Fitting a Minibinder to a DUF4375 Domain-Containing Protein

How do you grip a surface where greasy side chains lie among polar ones? Covering hydrocarbon pays, but burying a polar group without a partner costs. That was the problem posed by our target, a DUF4375 domain-containing protein from Planctomycetaceae. Every structure and binding outcome here was computed, not measured.

The target: MSERLEEKTNPLMEAVTSDARWELEDELLVQVLGFTLYGYAFGVGRVIFLMDVEDINASVAGQLAALGVGPKYAQGLVEAAFECFMNEEDQSVHSQLVNIGHSHIASEDLSECVESIFKNTETLREHME

The starting binder: MSLIDQLAIKSIKTLTNSIKLEIEVIGKMIKEGAPKEDIEAHIDNLKKLITQLKRRIKLEKSQ

Here is the predicted structure of the unmutated complex.
């Protein structure tokens, strides 16, 4: 059930969106959050709550849309995250962000995951400049 | 160091804990007779975590 998944993802979302570095207008940051959130939610949803993938995807899309991005943007991001996560040969930046989020499913404190979202955004921004 | 390696903000401890959790879940599913498809999905998740651990170890050995 998506409500149980959100009990795990809400602390991550709250920690990120309450951080002074958070800006909804920063599309790169929104993308890093979205791919990282997807990996975390996928792992928690499958491993802890034994959820179907479709229910996980709907929950993540809903959480992203609730930030204030468009619903189609949120759905597109989730679809992209799912596709790159399922492709074992995918070596993209997006695939690694999903894998990073996925690696935190047993974390006692999500502060490392929160910090990774902001630091990885800056690493990517610097690479693009 | 590749851009992908620069993005890996994770500890070996965190990865190991996640791997341990998935192994415990798989063991419980086998003991309780869970559907084969569900067990296989969890094995796939475990493989992804192991791949990340291998990447982290390889990165440390190359430095």
């Amino acid at each position: 059930m998506s409500e149980r998944l959100e009990e795990k993802t809400n602390p991550l979302m709250e920690a990120v969106t309450s951080d002074a570095r958070w800006e909804l207008e920063d599309e790169l940051l929104v993308q890093v959050l979205g791919f990282t959130l997807y990996g975390y939610a996928f792992g928690v949803g499958r491993v802890i709550f034994l959820m179907d993938v479709e229910d996980i995807n709907a929950s993540v899309a809903g959480q992203l849309a609730a930030l204030g991005v468009g619903p189609k943007y949120a759905q597109g991001l989730v679809e992209a995250a799912f596709e790159c996560f399922m492709n074992e040969e995918d070596q993209s930046v997006h695939s690694q962000l999903v894998n990073i989020g996925h690696s935190h499913i047993a974390s006692e404190d999500l502060s490392e995951c929160v910090e990774s979202i902001f630091k990885n955004t800056e690493t990517l921004r610097e690479h693009m400049e | 160091m590749s851009l992908i390696d620069q993005l890996a903000i994770k500890s070996i401890k965190t990865l190991t804990n996640s791997i341990k959790l998935e192994i415990e879940v798989i063991g419980k599913m086998i003991k309780e007779g869970a559907p084969k498809e569900d067990i296989e999905a969890h094995i796939d998740n475990l493989k992804k975590l192991i791949t990340q651990l291998k990447r982290r170890i390889k990165l440390e050995k190359s430095q």

The binder had 63 residues, with an opening loop and two helices facing the target. Each mutant was compared with the baseline, the best design up to then. Replaced residues are always the binder's, and the partners they touched are the target's.

1. We begin with Ile4→Asp and Ser18→Gln. Loop residue Ile4 had rested on Val93 and Gln96, while first-helix Ser18 touched Ile105 and hydrogen-bonded to the backbone of Ser103 and Ala106. With both replacements, the modelled binder appeared to hold less tightly. No reliable pose emerged, and the blame could not be divided.

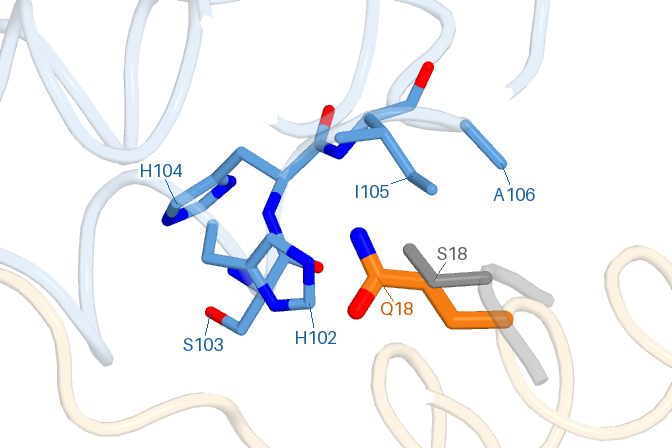
Ser18→Gln overlaid on the earlier pose near target Ser103, Ile105 and Ala106, with the old side chain gray, the new orange and target residues blue. These views use one predicted model apiece and draw its polar contacts as dashes; the text goes by what most predictions agree on, which may be fewer bonds.

2. Second-helix Ala41 had only grazed Arg46. When Ala41→Glu was applied, predicted contact with the target weakened. Glutamate might have paired with that arginine, but the model found no dependable pose to explain the loss.

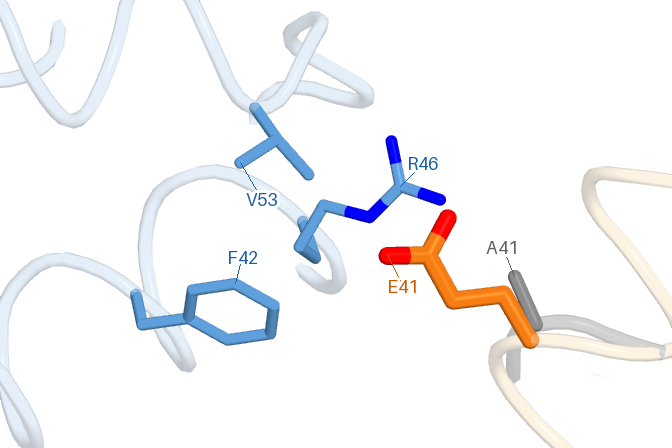
Ala41→Glu overlaid on the earlier pose near target Phe42 and Arg46.

3. Lys10, in the loop, had brushed Gln96 and Ser103. After Lys10→Gln, the complex was expected to form more readily. Glutamine lay against Ile100, Ser103 and His104 and hydrogen-bonded to Ser103, probably because a neutral amide is easier to tuck in than a charge. This became the baseline.

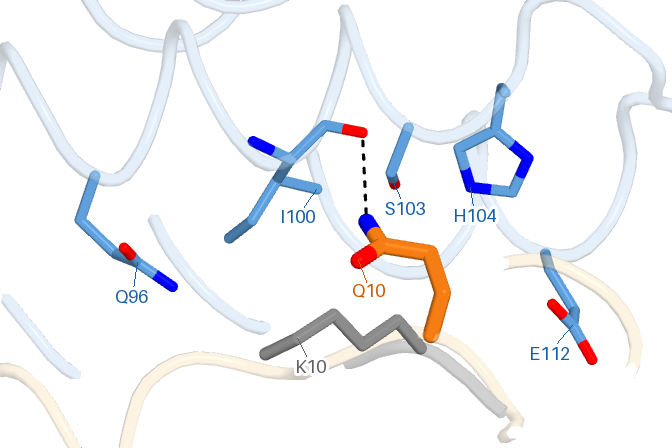
Lys10→Gln near target Ile100, Ser103 and His104.

4. Next came Ser18→Tyr, where serine had hydrogen-bonded to the backbone of Ser103, Ile105 and Ala106. Predicted binding fell far below the baseline. There was no trustworthy pose; presumably the ring could not fit so close to the target's main chain.

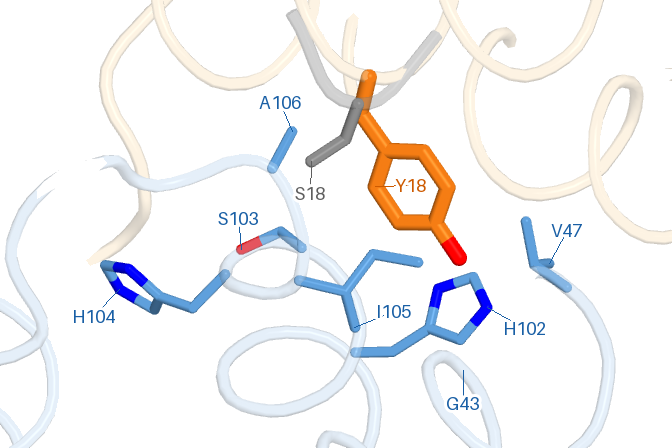
Ser18→Tyr overlaid on the earlier pose near target Ser103, Ile105 and Ala106.

5. Loop residue Ile9 had scarcely reached Gln96. Once Ile9→Gly was made, the binder was predicted to bind far better. The glycine backbone hydrogen-bonded to His104, while binder Leu7 gained Leu97 and lost Thr123. Glycine's conformational freedom likely let the loop settle differently, and we carried it forward.

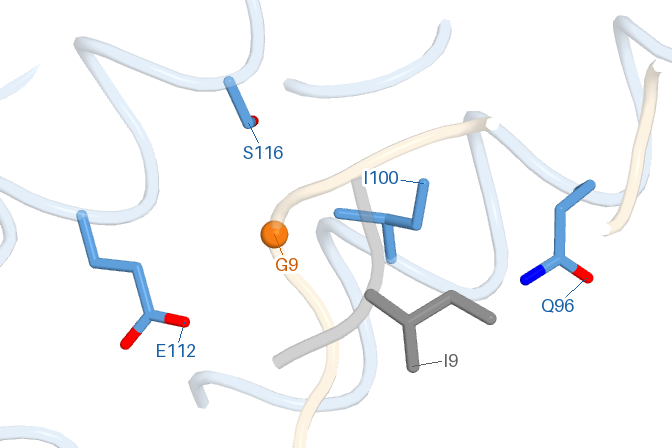
Ile9→Gly near target Gln96, Ile100 and Glu112.

6. Ser18 now touched Ile105 and hydrogen-bonded to the Ser103 backbone. With Ser18→Ala, the modelled binder appeared to hold about as tightly. Alanine kept only the Ile105 contact, suggesting that small size mattered more than the hydroxyl. The baseline kept serine.

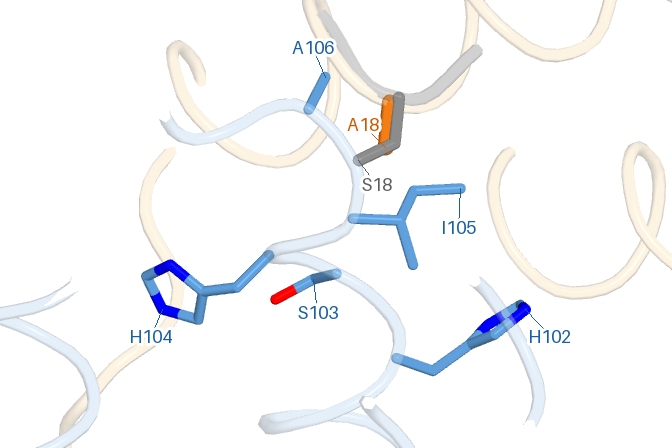
Ser18→Ala near target Ser103 and Ile105.

7. Ile4 had lain against Gln91, Ser92, Val93 and Gln96. When Ile4→Lys was applied, predicted contact persisted roughly unchanged. Lysine touched Gln91 and Gln96 and hydrogen-bonded to the former, its long hydrocarbon stem perhaps standing in for isoleucine. It was not adopted.

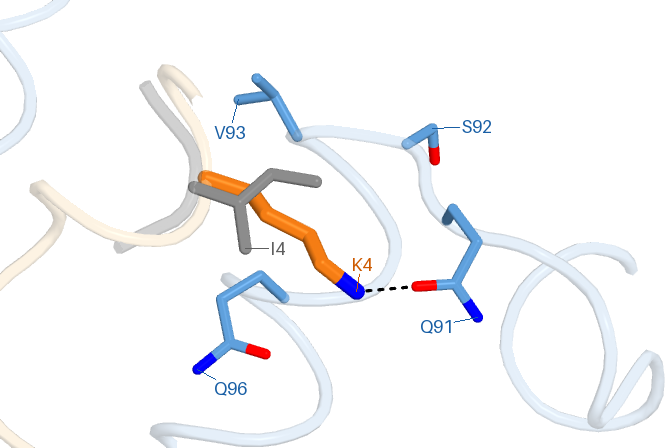
Ile4→Lys near target Gln91, Val93 and Gln96.

8. This mutant combined Gly9→His, at the His104 backbone bond, with Leu15→Tyr, where the first helix met Ser103. The complex was expected to form less readily. Tyrosine still met Ser103, but histidine bonded to Gln96 instead, and binder Leu7 left Leu97. The loop's rearrangement may have been costly, though neither replacement was isolated.

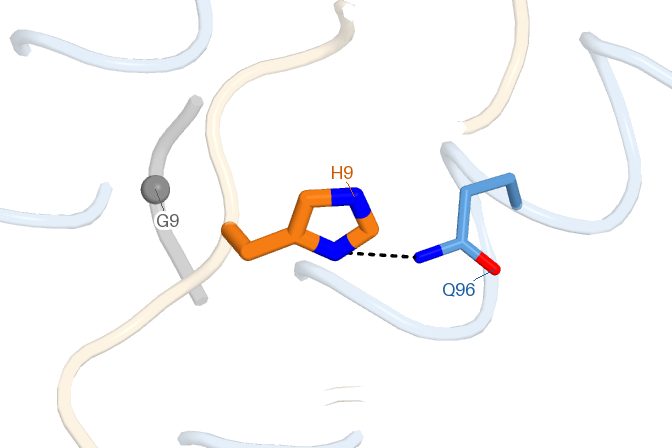
Gly9→His near target Gln96, with the old binder overlaid on the new pose.

9. Gly9→Ala added just a methyl group to the residue bonded to His104. Predicted binding went far down. Alanine barely reached Glu112, the His104 bond vanished, and binder Gln10 traded its Gln96 hydrogen bond for one to Ser103. Alanine probably disfavored the loop shape that glycine allowed.

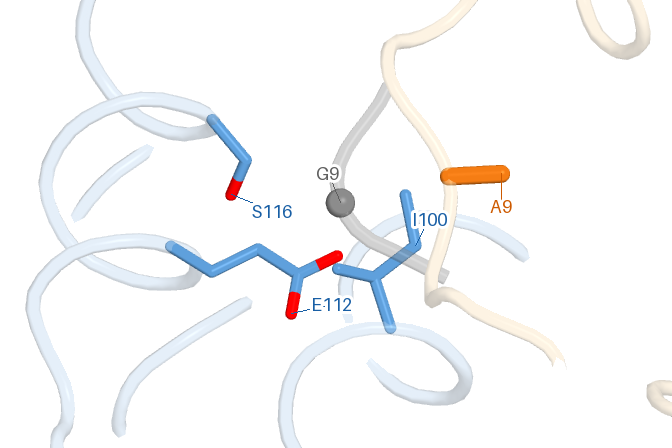
Gly9→Ala near target Ile100, Glu112 and Ser116.

10. On the second helix, Gln52 had touched and hydrogen-bonded to Asn99. Once Gln52→His was made, the binder was predicted to bind worse. Histidine preserved both interactions, but binder Arg55 lost its hydrogen bond to Gln96. Perhaps the stiffer ring disturbed this polar cluster.

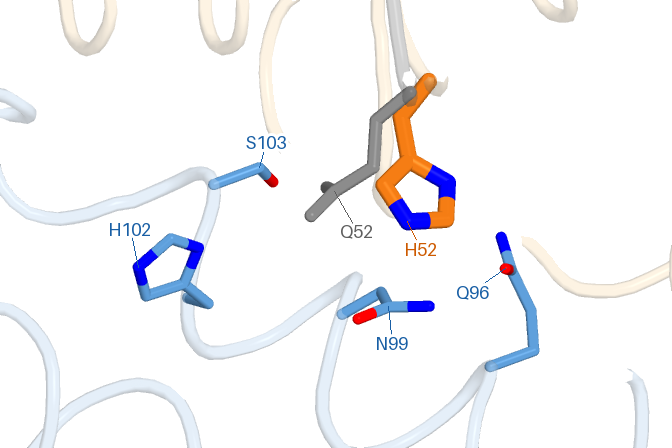
Gln52→His near target Gln96 and Asn99.

11. Leu7 had nestled among Gln96, Leu97, Asn120 and Leu124, and Gly9 had bonded to His104. With Leu7→Asn and Gly9→Ala, the modelled binder appeared to hold far less tightly, and had no credible pose. An amide seems ill suited to those leucines, but Gly9→Ala alone had already been very damaging.

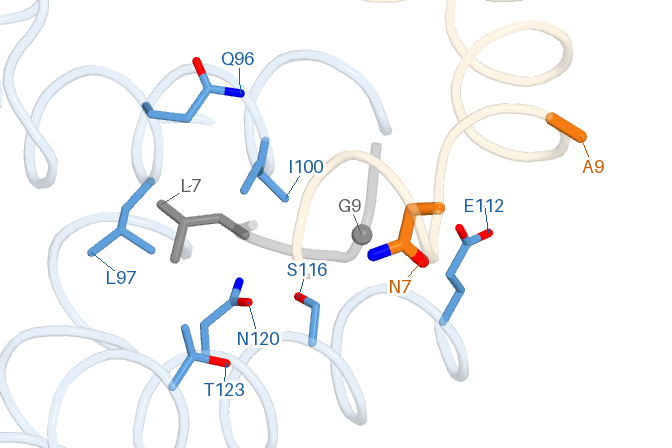
Leu7→Asn and Gly9→Ala overlaid on the earlier pose near target Leu97, Ile100 and Asn120.

12. We returned to Ile4, which covered Val93 and its polar neighbors. When Ile4→Asp was applied alone, predicted contact weakened sharply. The binder took a different pose, leaving aspartate without a lasting partner. Unlike isoleucine or lysine, it offers little hydrocarbon and holds its charge near the backbone, a plausible reason.

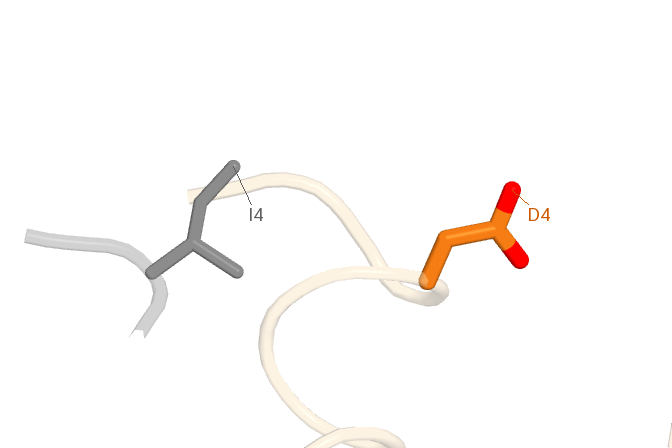
Ile4→Asp with the old binder overlaid on the new pose and no target residue close enough to draw.

13. Leu15 had leaned on Ser103. After Leu15→Ala, the complex was expected to form far less readily. Alanine hardly reached that serine. So modest a contact does not explain so large a loss; leucine may also have supported the binder's own fold.

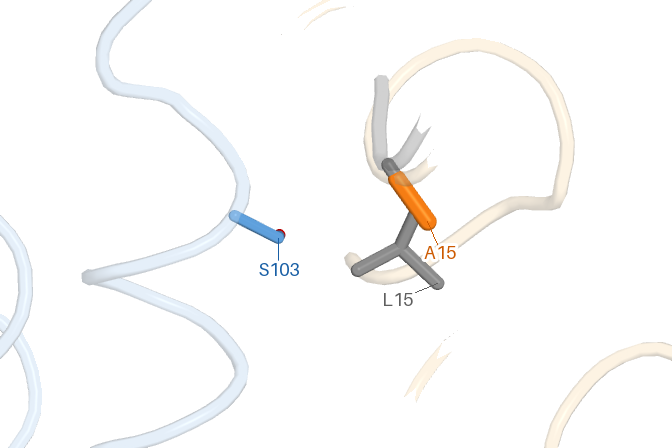
Leu15→Ala near target Ser103.

14. Then came Leu49→Gly, where the second helix had rested on His102. Predicted binding stayed about flat. Glycine made no persistent contact, and binder Arg55 again lost its Gln96 bond, so neither interaction seemed essential. The baseline retained leucine.

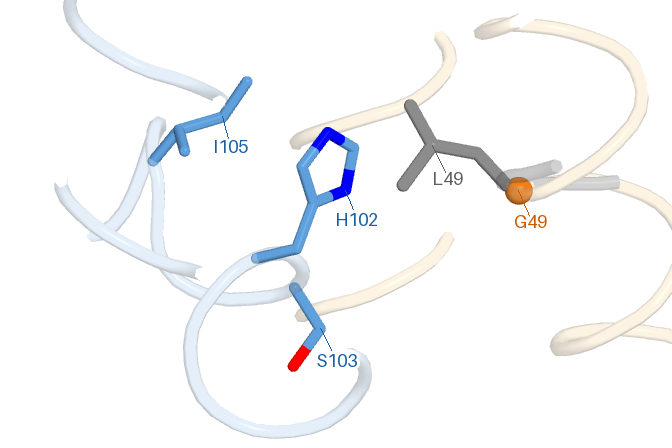
Leu49→Gly near target His102, Ser103 and Ile105.

15. Gly9 had bonded to His104, and second-helix Asn45 to His102. Once Gly9→Pro and Asn45→Phe were made, the binder was predicted to bind better. Phenylalanine lay against Phe42, Arg46 and Phe85, a natural setting for an aromatic ring. Proline only skimmed Glu112, while binder Ser11 gained a backbone bond to that glutamate. Alanine at position 9 had given similar loop contacts, so these alone do not explain the gain. Neither replacement was tested singly, and both entered the baseline.

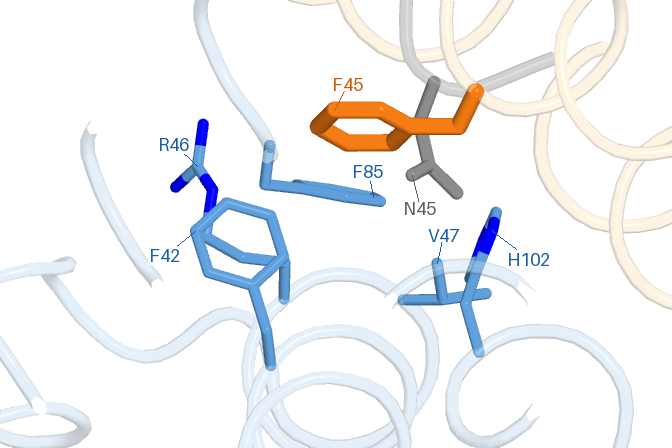
Asn45→Phe near target Phe42, Arg46 and Phe85.

16. Loop residue Ala8 had bonded to Asn120 through its backbone, while Ala41 had no stable partner. With Ala8→Ser and Ala41→Glu, the modelled binder appeared to hold less tightly. Yet serine touched Ser116 and added a hydrogen bond to Asn120, and glutamate formed a salt bridge with Arg46. These contacts do not account for the decline, although glutamate had also hurt on its own.

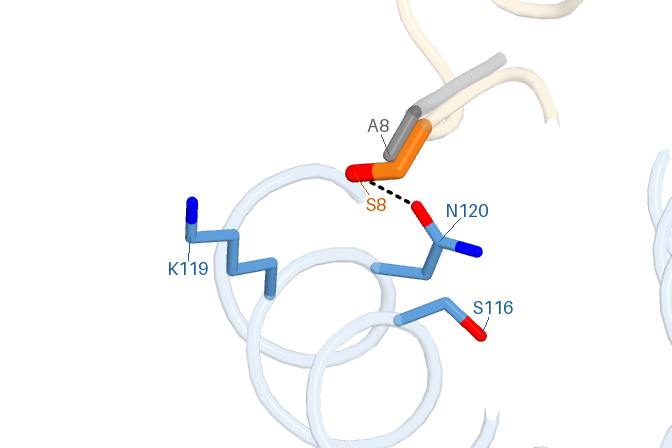
Ala8→Ser near target Ser116, Lys119 and Asn120.

17. Pro9 had skimmed Glu112, and Ser18 had bonded to the backbone of Ser103 and Ala106. When Pro9→Gly and Ser18→Ala were applied, predicted contact remained about the same. Glycine recovered the His104 bond, binder Ser11 lost its Glu112 bonds, and alanine touched Ser103 and Ile105. Since Ser18→Ala had been neutral earlier, the two loop arrangements were probably comparable. The baseline stood.

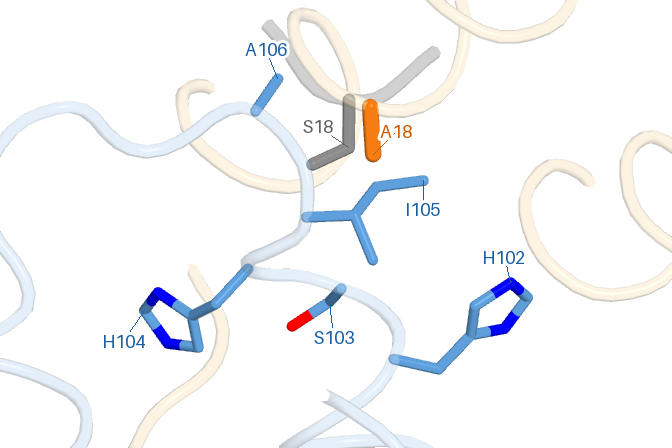
Ser18→Ala near target Ser103, Ile105 and Ala106.

18. Ala8 had bonded to Asn120, and first-helix Leu21 had covered Ile48, Ile105 and Ala106. After Ala8→Gly and Leu21→Ala, the complex was expected to form far less readily. Glycine kept the backbone bond, but alanine only grazed Val47, Ile105 and Ala106. Lost hydrophobic packing is a likely cause, though a looser loop could have contributed.

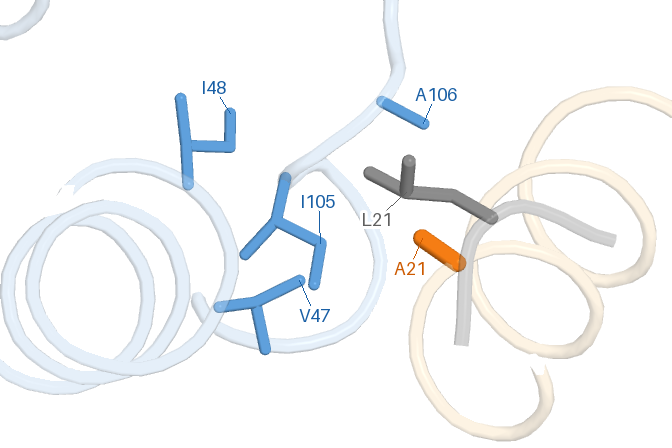
Leu21→Ala near target Val47, Ile48, Ile105 and Ala106.

The best design was therefore mutant 15, carrying Ile9→Pro, Lys10→Gln and Asn45→Phe relative to the start. It had a confidently modelled interface and was predicted to bind far better than the original.

Its sequence: MSLIDQLAPQSIKTLTNSIKLEIEVIGKMIKEGAPKEDIEAHIDFLKKLITQLKRRIKLEKSQ

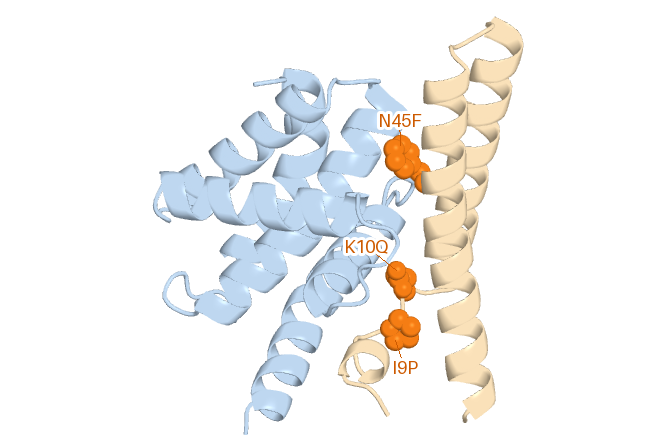
The final complex, with the target pale blue, the binder pale orange and side chains differing from the start as orange spheres.

What, then, did this target want? The predictions favored hydrocarbon over its greasy patches: binder Leu3, Ile4 and Leu7 around target Val93 and Leu124, and binder Leu21 against target Ile48 and Ile105. They also favored keeping binder Leu15, for reasons the contacts left unclear. Binder Phe45, beside target Phe42 and Phe85, belonged to the best design, though its own contribution was never isolated.

Elsewhere on the binder, the predictions favored glutamine at positions 10 and 52, a small residue at 18, and glycine at 9, or proline when accompanied by Phe45. Position 4 tolerated lysine, and position 49 tolerated glycine. They argued against aspartate at 4, alanine at 9 or 15, bulk at 18, histidine at 52, and glutamate at 41, even with target Arg46 close enough for a salt bridge.